A nanobody against a DUF3617 domain-containing protein

The target was a DUF3617 domain-containing protein from Ponticaulis.

Target sequence: MRTGLLGALALVFSSTAAAQSISLTEGEWTHTRATAVHGDPEIETRTVCVTSDMSETDYTALAARFSEPLFCEPEGVTETETGASFTMNCGLGSMYRSGEGVINIQSAEAYTVEARARLNIPGSARIYSTITETATRTGDC

Starting nanobody, numbered sequentially along the chain: QVQLQESGGGLVQAGGSLRLSCAASGSITILDMVTWYRQAPGKQREWVATMALYRTAFYASSVEGRFTLSRDNAKNTVYLQMNSLKPEDTAVYYCNLQKEGREYWGQGTQVTVSS

Predicted complex (target, then binder):
Amino acid sequence: MRTGLLGALALVFSSTAAAQSISLTEGEWTHTRATAVHGDPEIETRTVCVTSDMSETDYTALAARFSEPLFCEPEGVTETETGASFTMNCGLGSMYRSGEGVINIQSAEAYTVEARARLNIPGSARIYSTITETATRTGDC
Amino acid sequence: QVQLQESGGGLVQAGGSLRLSCAASGSITILDMVTWYRQAPGKQREWVATMALYRTAFYASSVEGRFTLSRDNAKNTVYLQMNSLKPEDTAVYYCNLQKEGREYWGQGTQVTVSS
């Protein structure tokens, strides 16, 4: 029995196609995040030192690393062929209310996140920001 | 601990203009939102306008076309330019900042539009 839920029935269950362990190469990583609502994106670049305790990770942790600076928490994380999809919920002081994203792993030295997040604006309109991030290893710490 | 100070309120005749300022004690970044609300006596607080992503602005339908948000990053200040003012715009105007998972409020500035 196995499988992502059941038979006659048809599958079930989850295997937790649980987030597989992902190895990211230690070193200095450059993250470039582009955020847009109605026009030209705002671009931010930052660097992070990935140490040995951060290099063995999984999709839930990657989703959390993406969501935490937005003051959001990831929820449903589902593995895909090349990465994972996820949703996130955000706190009252966040610019966002909720969002969804897709992580794509290119290698141990590169991945991307493409996300769409609902702005936490009063009023009835549902307005979304697109957020794309590239993460690449660019050197040693 | 961000502190907000509104200013620029006052008395103006219908059809006139005022510019409100919301000055923050710290920087306002791409992830921050600045929102203006207003509250007239005996009424619920109502949303007026929101600035996100540095300079992307959203407006309530009652003020769209008459009010404009702008910002001065060097001064950590967001402005609400209010044109074609009506008596119905009379209220205390409050600035709200959503920053780093927290919410901050100013003390408000009175706007009175006489007919």

The structures were computed, and each gain or loss in binding reflects a model's assessment of the interface, not a measurement.

1. The thing to know about L31N is that it strengthened the predicted interaction with the target. In CDR1, leucine had rested against target L70, whereas asparagine only brushed target E44, P69, L70 and M95. Binder A52 also settled against target M95. A compact polar residue may have suited this partly charged spot, and the mutant became the running best.

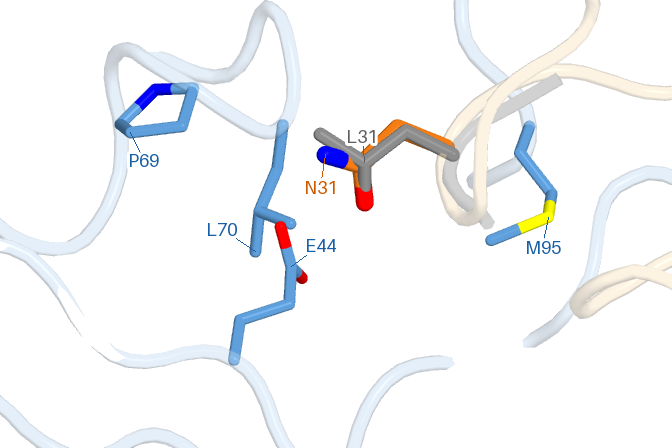
L31N, with the old side chain gray, the new one orange, and target E44, P69, L70 and M95 blue. The close-ups each come from a single predicted structure, whose polar contacts are dashed; some don't hold up in repeat predictions, and the text doesn't count them.

2. Next to the running best, the M33F mutant was predicted to bind worse. The ring lay against target M95 and N120, as methionine had, but binder A52 lost M95 while other CDR2 contacts formed. Flexible methionine perhaps fitted better, and it stayed.

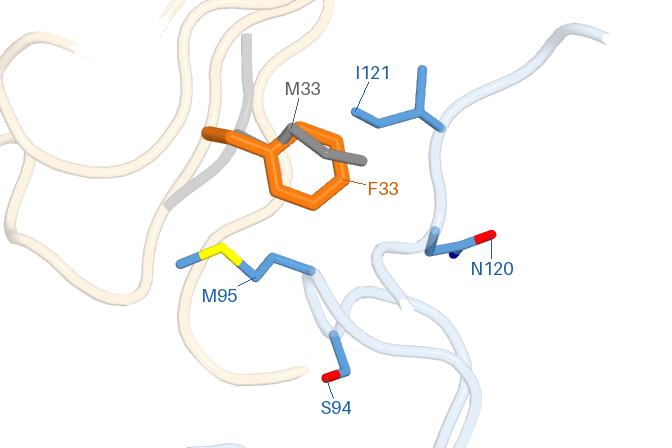
M33F beside target S94, M95, N120 and I121.

3. The F58L mutant's predicted affinity increased. In CDR2, leucine kept phenylalanine's contacts with target V37 and I127 but gave up L119 and I121. Binder M33, W47 and T56 gained target I121, S124 and V37 respectively, while framework contacts with target P122 and G123 disappeared. The smaller hydrophobic residue may have let the surfaces resettle, and F58L joined L31N in the running best.

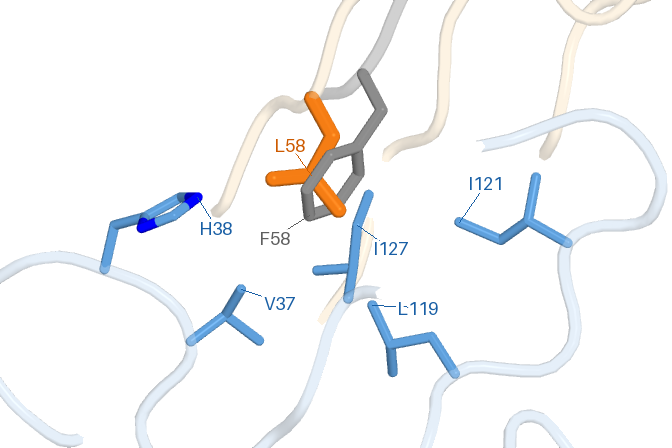
F58L with target V37, H38, L119, I121 and I127.

4. When I30N was introduced into the running best, modelled binding was greatly weakened. Packing against target E44 gave way to a hydrogen bond with target E42. Across the interface, CDR3 lost bonds to the target backbone at G93 and N120, which a new one at L92 apparently could not offset.

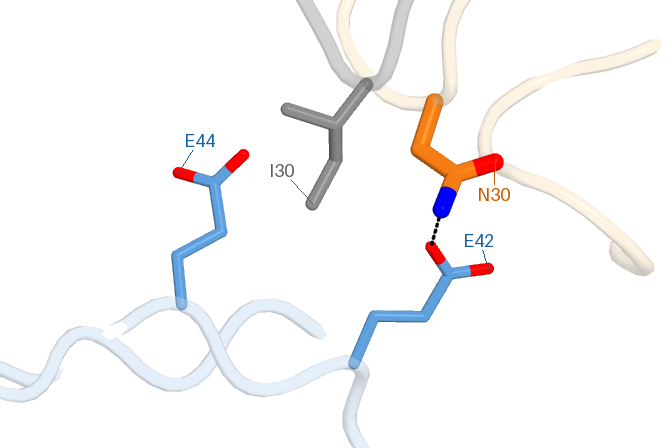
I30N near target E42 and E44.

5. For the L53N mutant, predicted affinity fell sharply from the running best. Leucine in CDR2 had covered target T35, A36 and V37, but asparagine only grazed that area, and several CDR3 hydrogen bonds vanished. The substitution that had helped at binder position 31 probably removed useful nonpolar packing here.

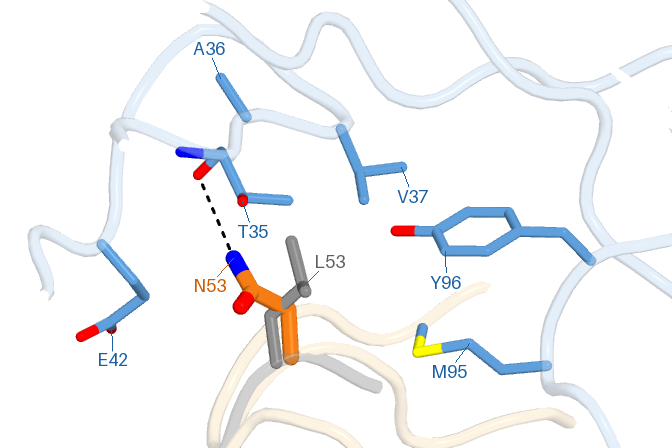
L53N with target T35, A36, V37, E42, M95 and Y96.

6. Relative to the running best, K99L made the nanobody a much poorer predicted binder. A backbone-to-backbone hydrogen bond between this CDR3 residue and target G93 faded to a light touch, and binder Q98 lost its bond to target S94. Although lysine's side chain had not made the bond, it may have helped position the loop.

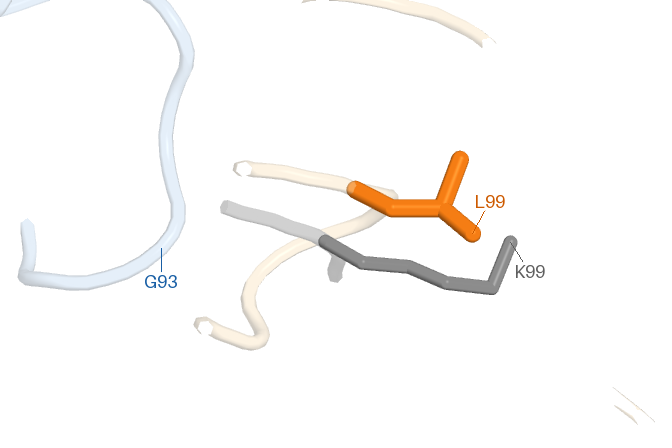
K99L beside target G93.

7. The point about K99P is that it severely weakened the predicted interaction. Proline restricts the backbone and lacks an amide hydrogen, which could have disrupted the pairing with target G93. The mutant could not be placed reliably on the target, so this remained conjecture.

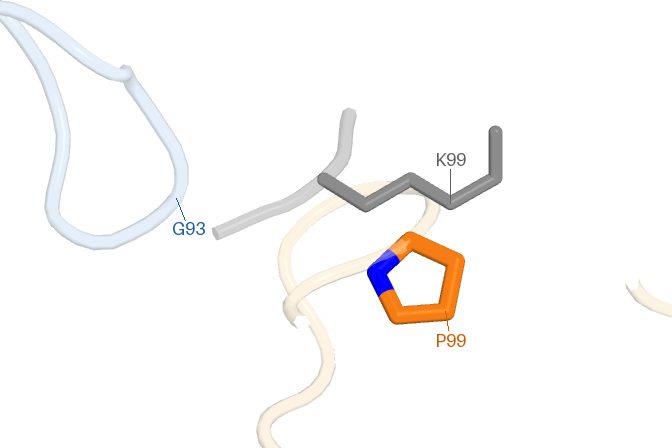
The site of K99P, with target G93.

8. Next to the running best, the N31G mutant was expected to bind about equally well. In the running best, N31 had come to form a hydrogen bond with the backbone of target P69, whereas glycine merely skimmed target M95. That bond seemed dispensable, and even the loss of binder K99's bond to target G93 was tolerated here. N31 was retained.

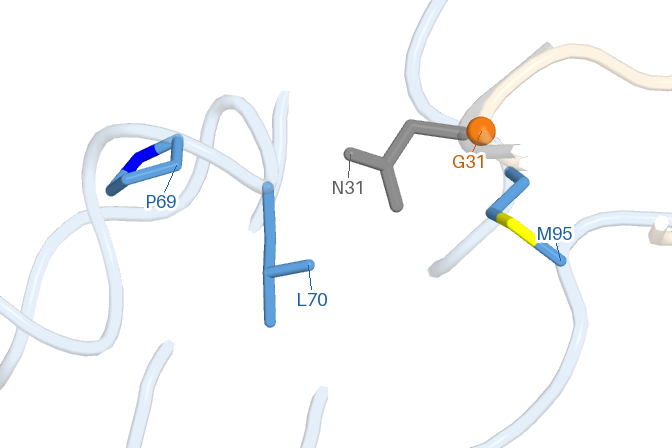
N31G near target P69, L70 and M95.

9. The R102H mutant's computed affinity was roughly maintained. Arginine had lightly touched target G93, and histidine brushed both L92 and G93. The rest of CDR3 traded backbone bonds at target S94 and N120 for bonds at G93, perhaps an even exchange. The change was not carried forward.

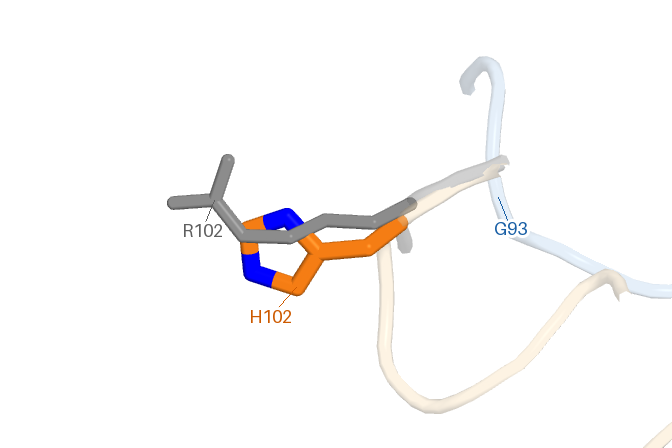
R102H beside target G93.

10. When R102G went into the running best, predicted binding weakened. Like arginine, glycine made only glancing contact around target G93, but binder Q98 no longer nestled against that residue. Since histidine had been tolerated, extra loop flexibility seemed a likelier cause than lost charge.

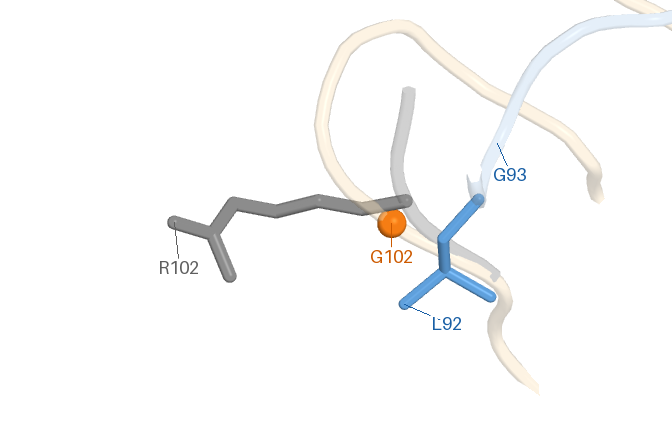
R102G with target L92 and G93.

11. For the T50F mutant, modelled affinity dropped far below the running best. The ring kept threonine's contact with target I121 and added L119, but binder W47 left target S124 and binder Q98 lost its bond to target S94. The patch was hydrophobic, yet the added bulk probably displaced other parts of the nanobody.

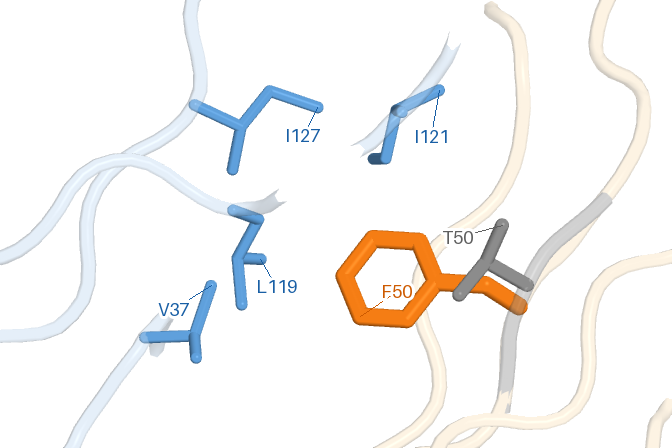
T50F among target V37, L119, I121 and I127.

12. Relative to the running best, R102P gave a far poorer predicted binder. Arginine had scarcely met target G93, and the mutant yielded no trustworthy complex to compare. Taken with the glycine result, this suggested that the position mattered mainly for the shape of CDR3.

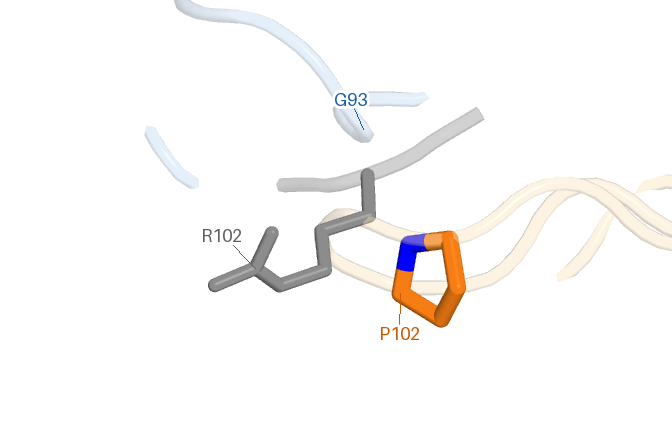
The site of R102P, with target G93.

13. The thing to know about N31Q is that it greatly weakened the computed interaction. The longer amide lost the hydrogen bond to target P69 and sat loosely by target E44, P69 and M95. Binder M33 and W47 also let go of target I121 and S124. Because glycine had managed without the bond, the extra length was the more plausible problem.

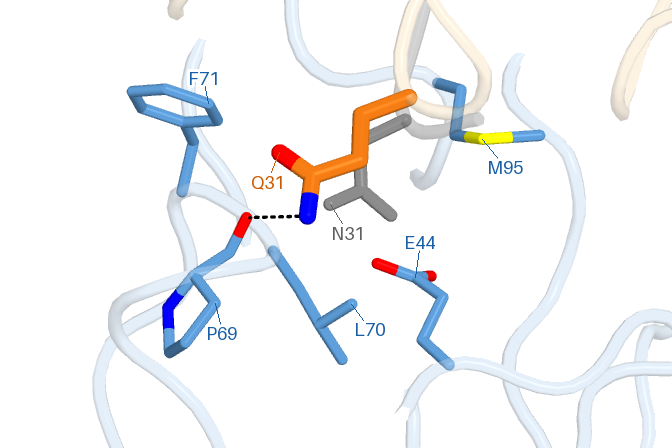
N31Q with target E44, P69, L70, F71 and M95.

14. Next to the running best, the R55A mutant was predicted to bind much worse. Arginine in CDR2 had formed a salt bridge with target E42, while alanine made no lasting contact. Binder Y54 came to lie against E42, but presumably could not replace the charge pairing.

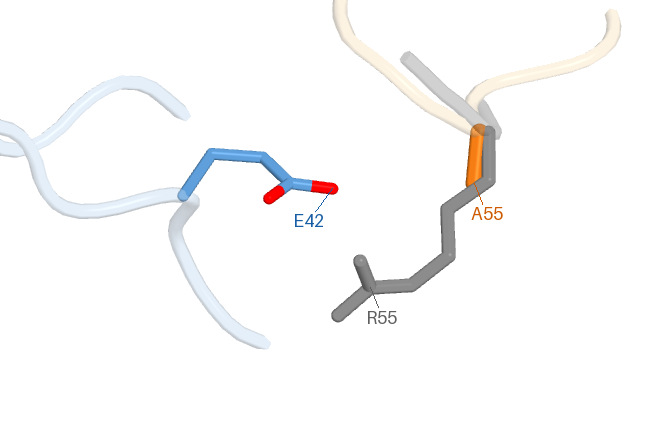
R55A beside target E42.

15. The E100W mutant's expected affinity decreased steeply. Both side chains leaned on target F71, so the large ring found no new partner. Meanwhile binder K99 lost its bond to target G93, and binder L58 lost target V37. Accommodating tryptophan may have shifted the interface.

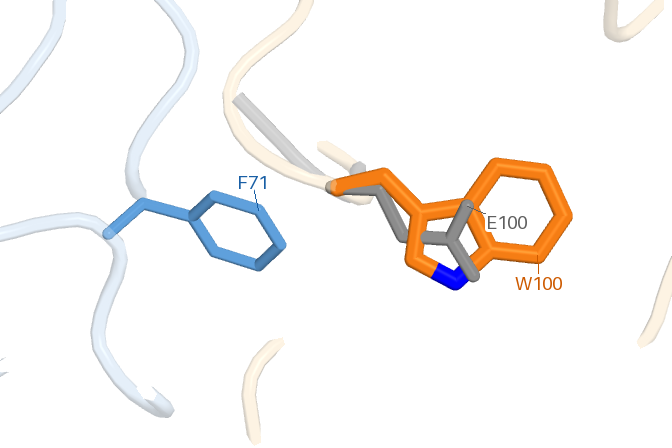
E100W beside target F71.

16. When A52R was introduced into the running best, predicted binding was drastically weakened. Alanine had been in faint contact with target M95, and no dependable arrangement emerged for the mutant. A long, charged side chain may have lacked room, though there were no contacts to confirm it.

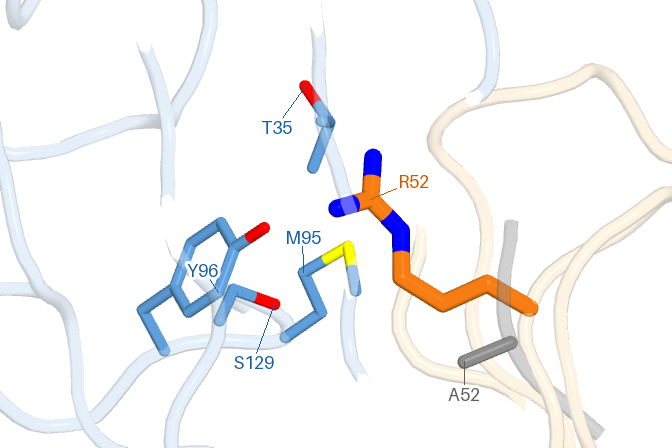
A52R laid onto the earlier design's pose, with target T35, M95, Y96 and S129.

17. For the L58T mutant, computed affinity fell a long way from the running best. Threonine kept target I127 but exchanged V37 for I121, and the contacts that binder M33 and W47 had gained with F58L were undone. This nonpolar patch seemed to prefer something smaller than phenylalanine but greasier than threonine.

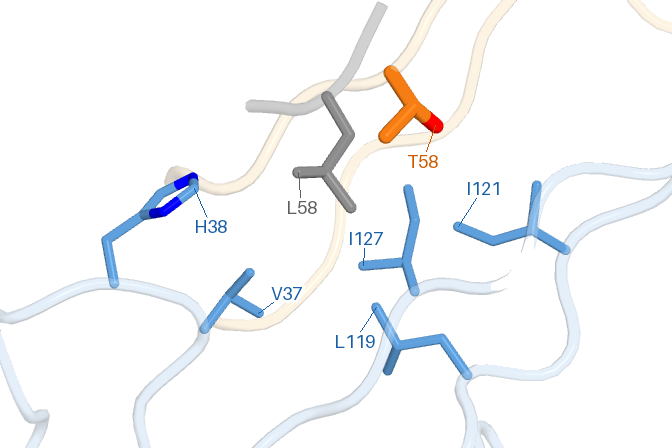
L58T with target V37, H38, L119, I121 and I127.

18. Relative to the running best, K99Q made the nanobody a poorer predicted binder. The backbone bond to target G93 dwindled to a slight touch, with nothing altered elsewhere. Long, polar glutamine may have mimicked lysine better than leucine or proline had, though still imperfectly.

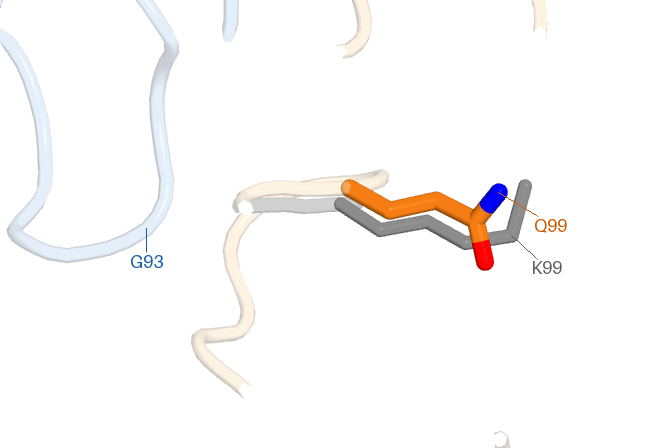
K99Q beside target G93.

The best design overall carried L31N and F58L. It was predicted to bind far better than the starting nanobody, and its interface was modelled with confidence.

Its sequence: QVQLQESGGGLVQAGGSLRLSCAASGSITINDMVTWYRQAPGKQREWVATMALYRTALYASSVEGRFTLSRDNAKNTVYLQMNSLKPEDTAVYYCNLQKEGREYWGQGTQVTVSS

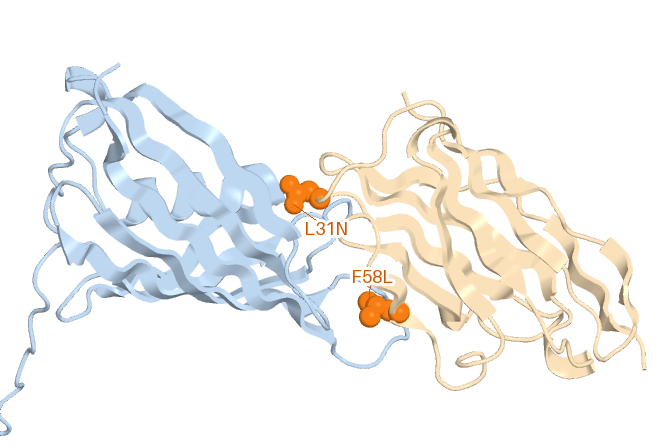
The whole final complex, with the target pale blue, the binder pale orange, and the L31N and F58L side chains as orange spheres.

Across this target, the predictions favored modestly sized side chains against the nonpolar surface. Binder L53 covered target T35 to V37, and binder L58 met target V37 and I127, with leucine beating the polar alternative at both. Binder M33, W47 and T50 gathered around target I121. By the acidic strand, the preference was for hydrophobic I30 against target E44 and positive R55 opposite target E42, with a small residue, asparagine or glycine, at binder position 31.

In CDR3, the favored arrangement had Q98 bonded to the target backbone at S94 and N120, K99 paired with target G93, and E100 against target F71, while binder position 102 accepted arginine or histidine. The predictions argued against added bulk at binder positions 31, 33, 50, 52 and 100, small polar residues at 30, 53 and 58, removing R55 or K99, and glycine or proline at 102.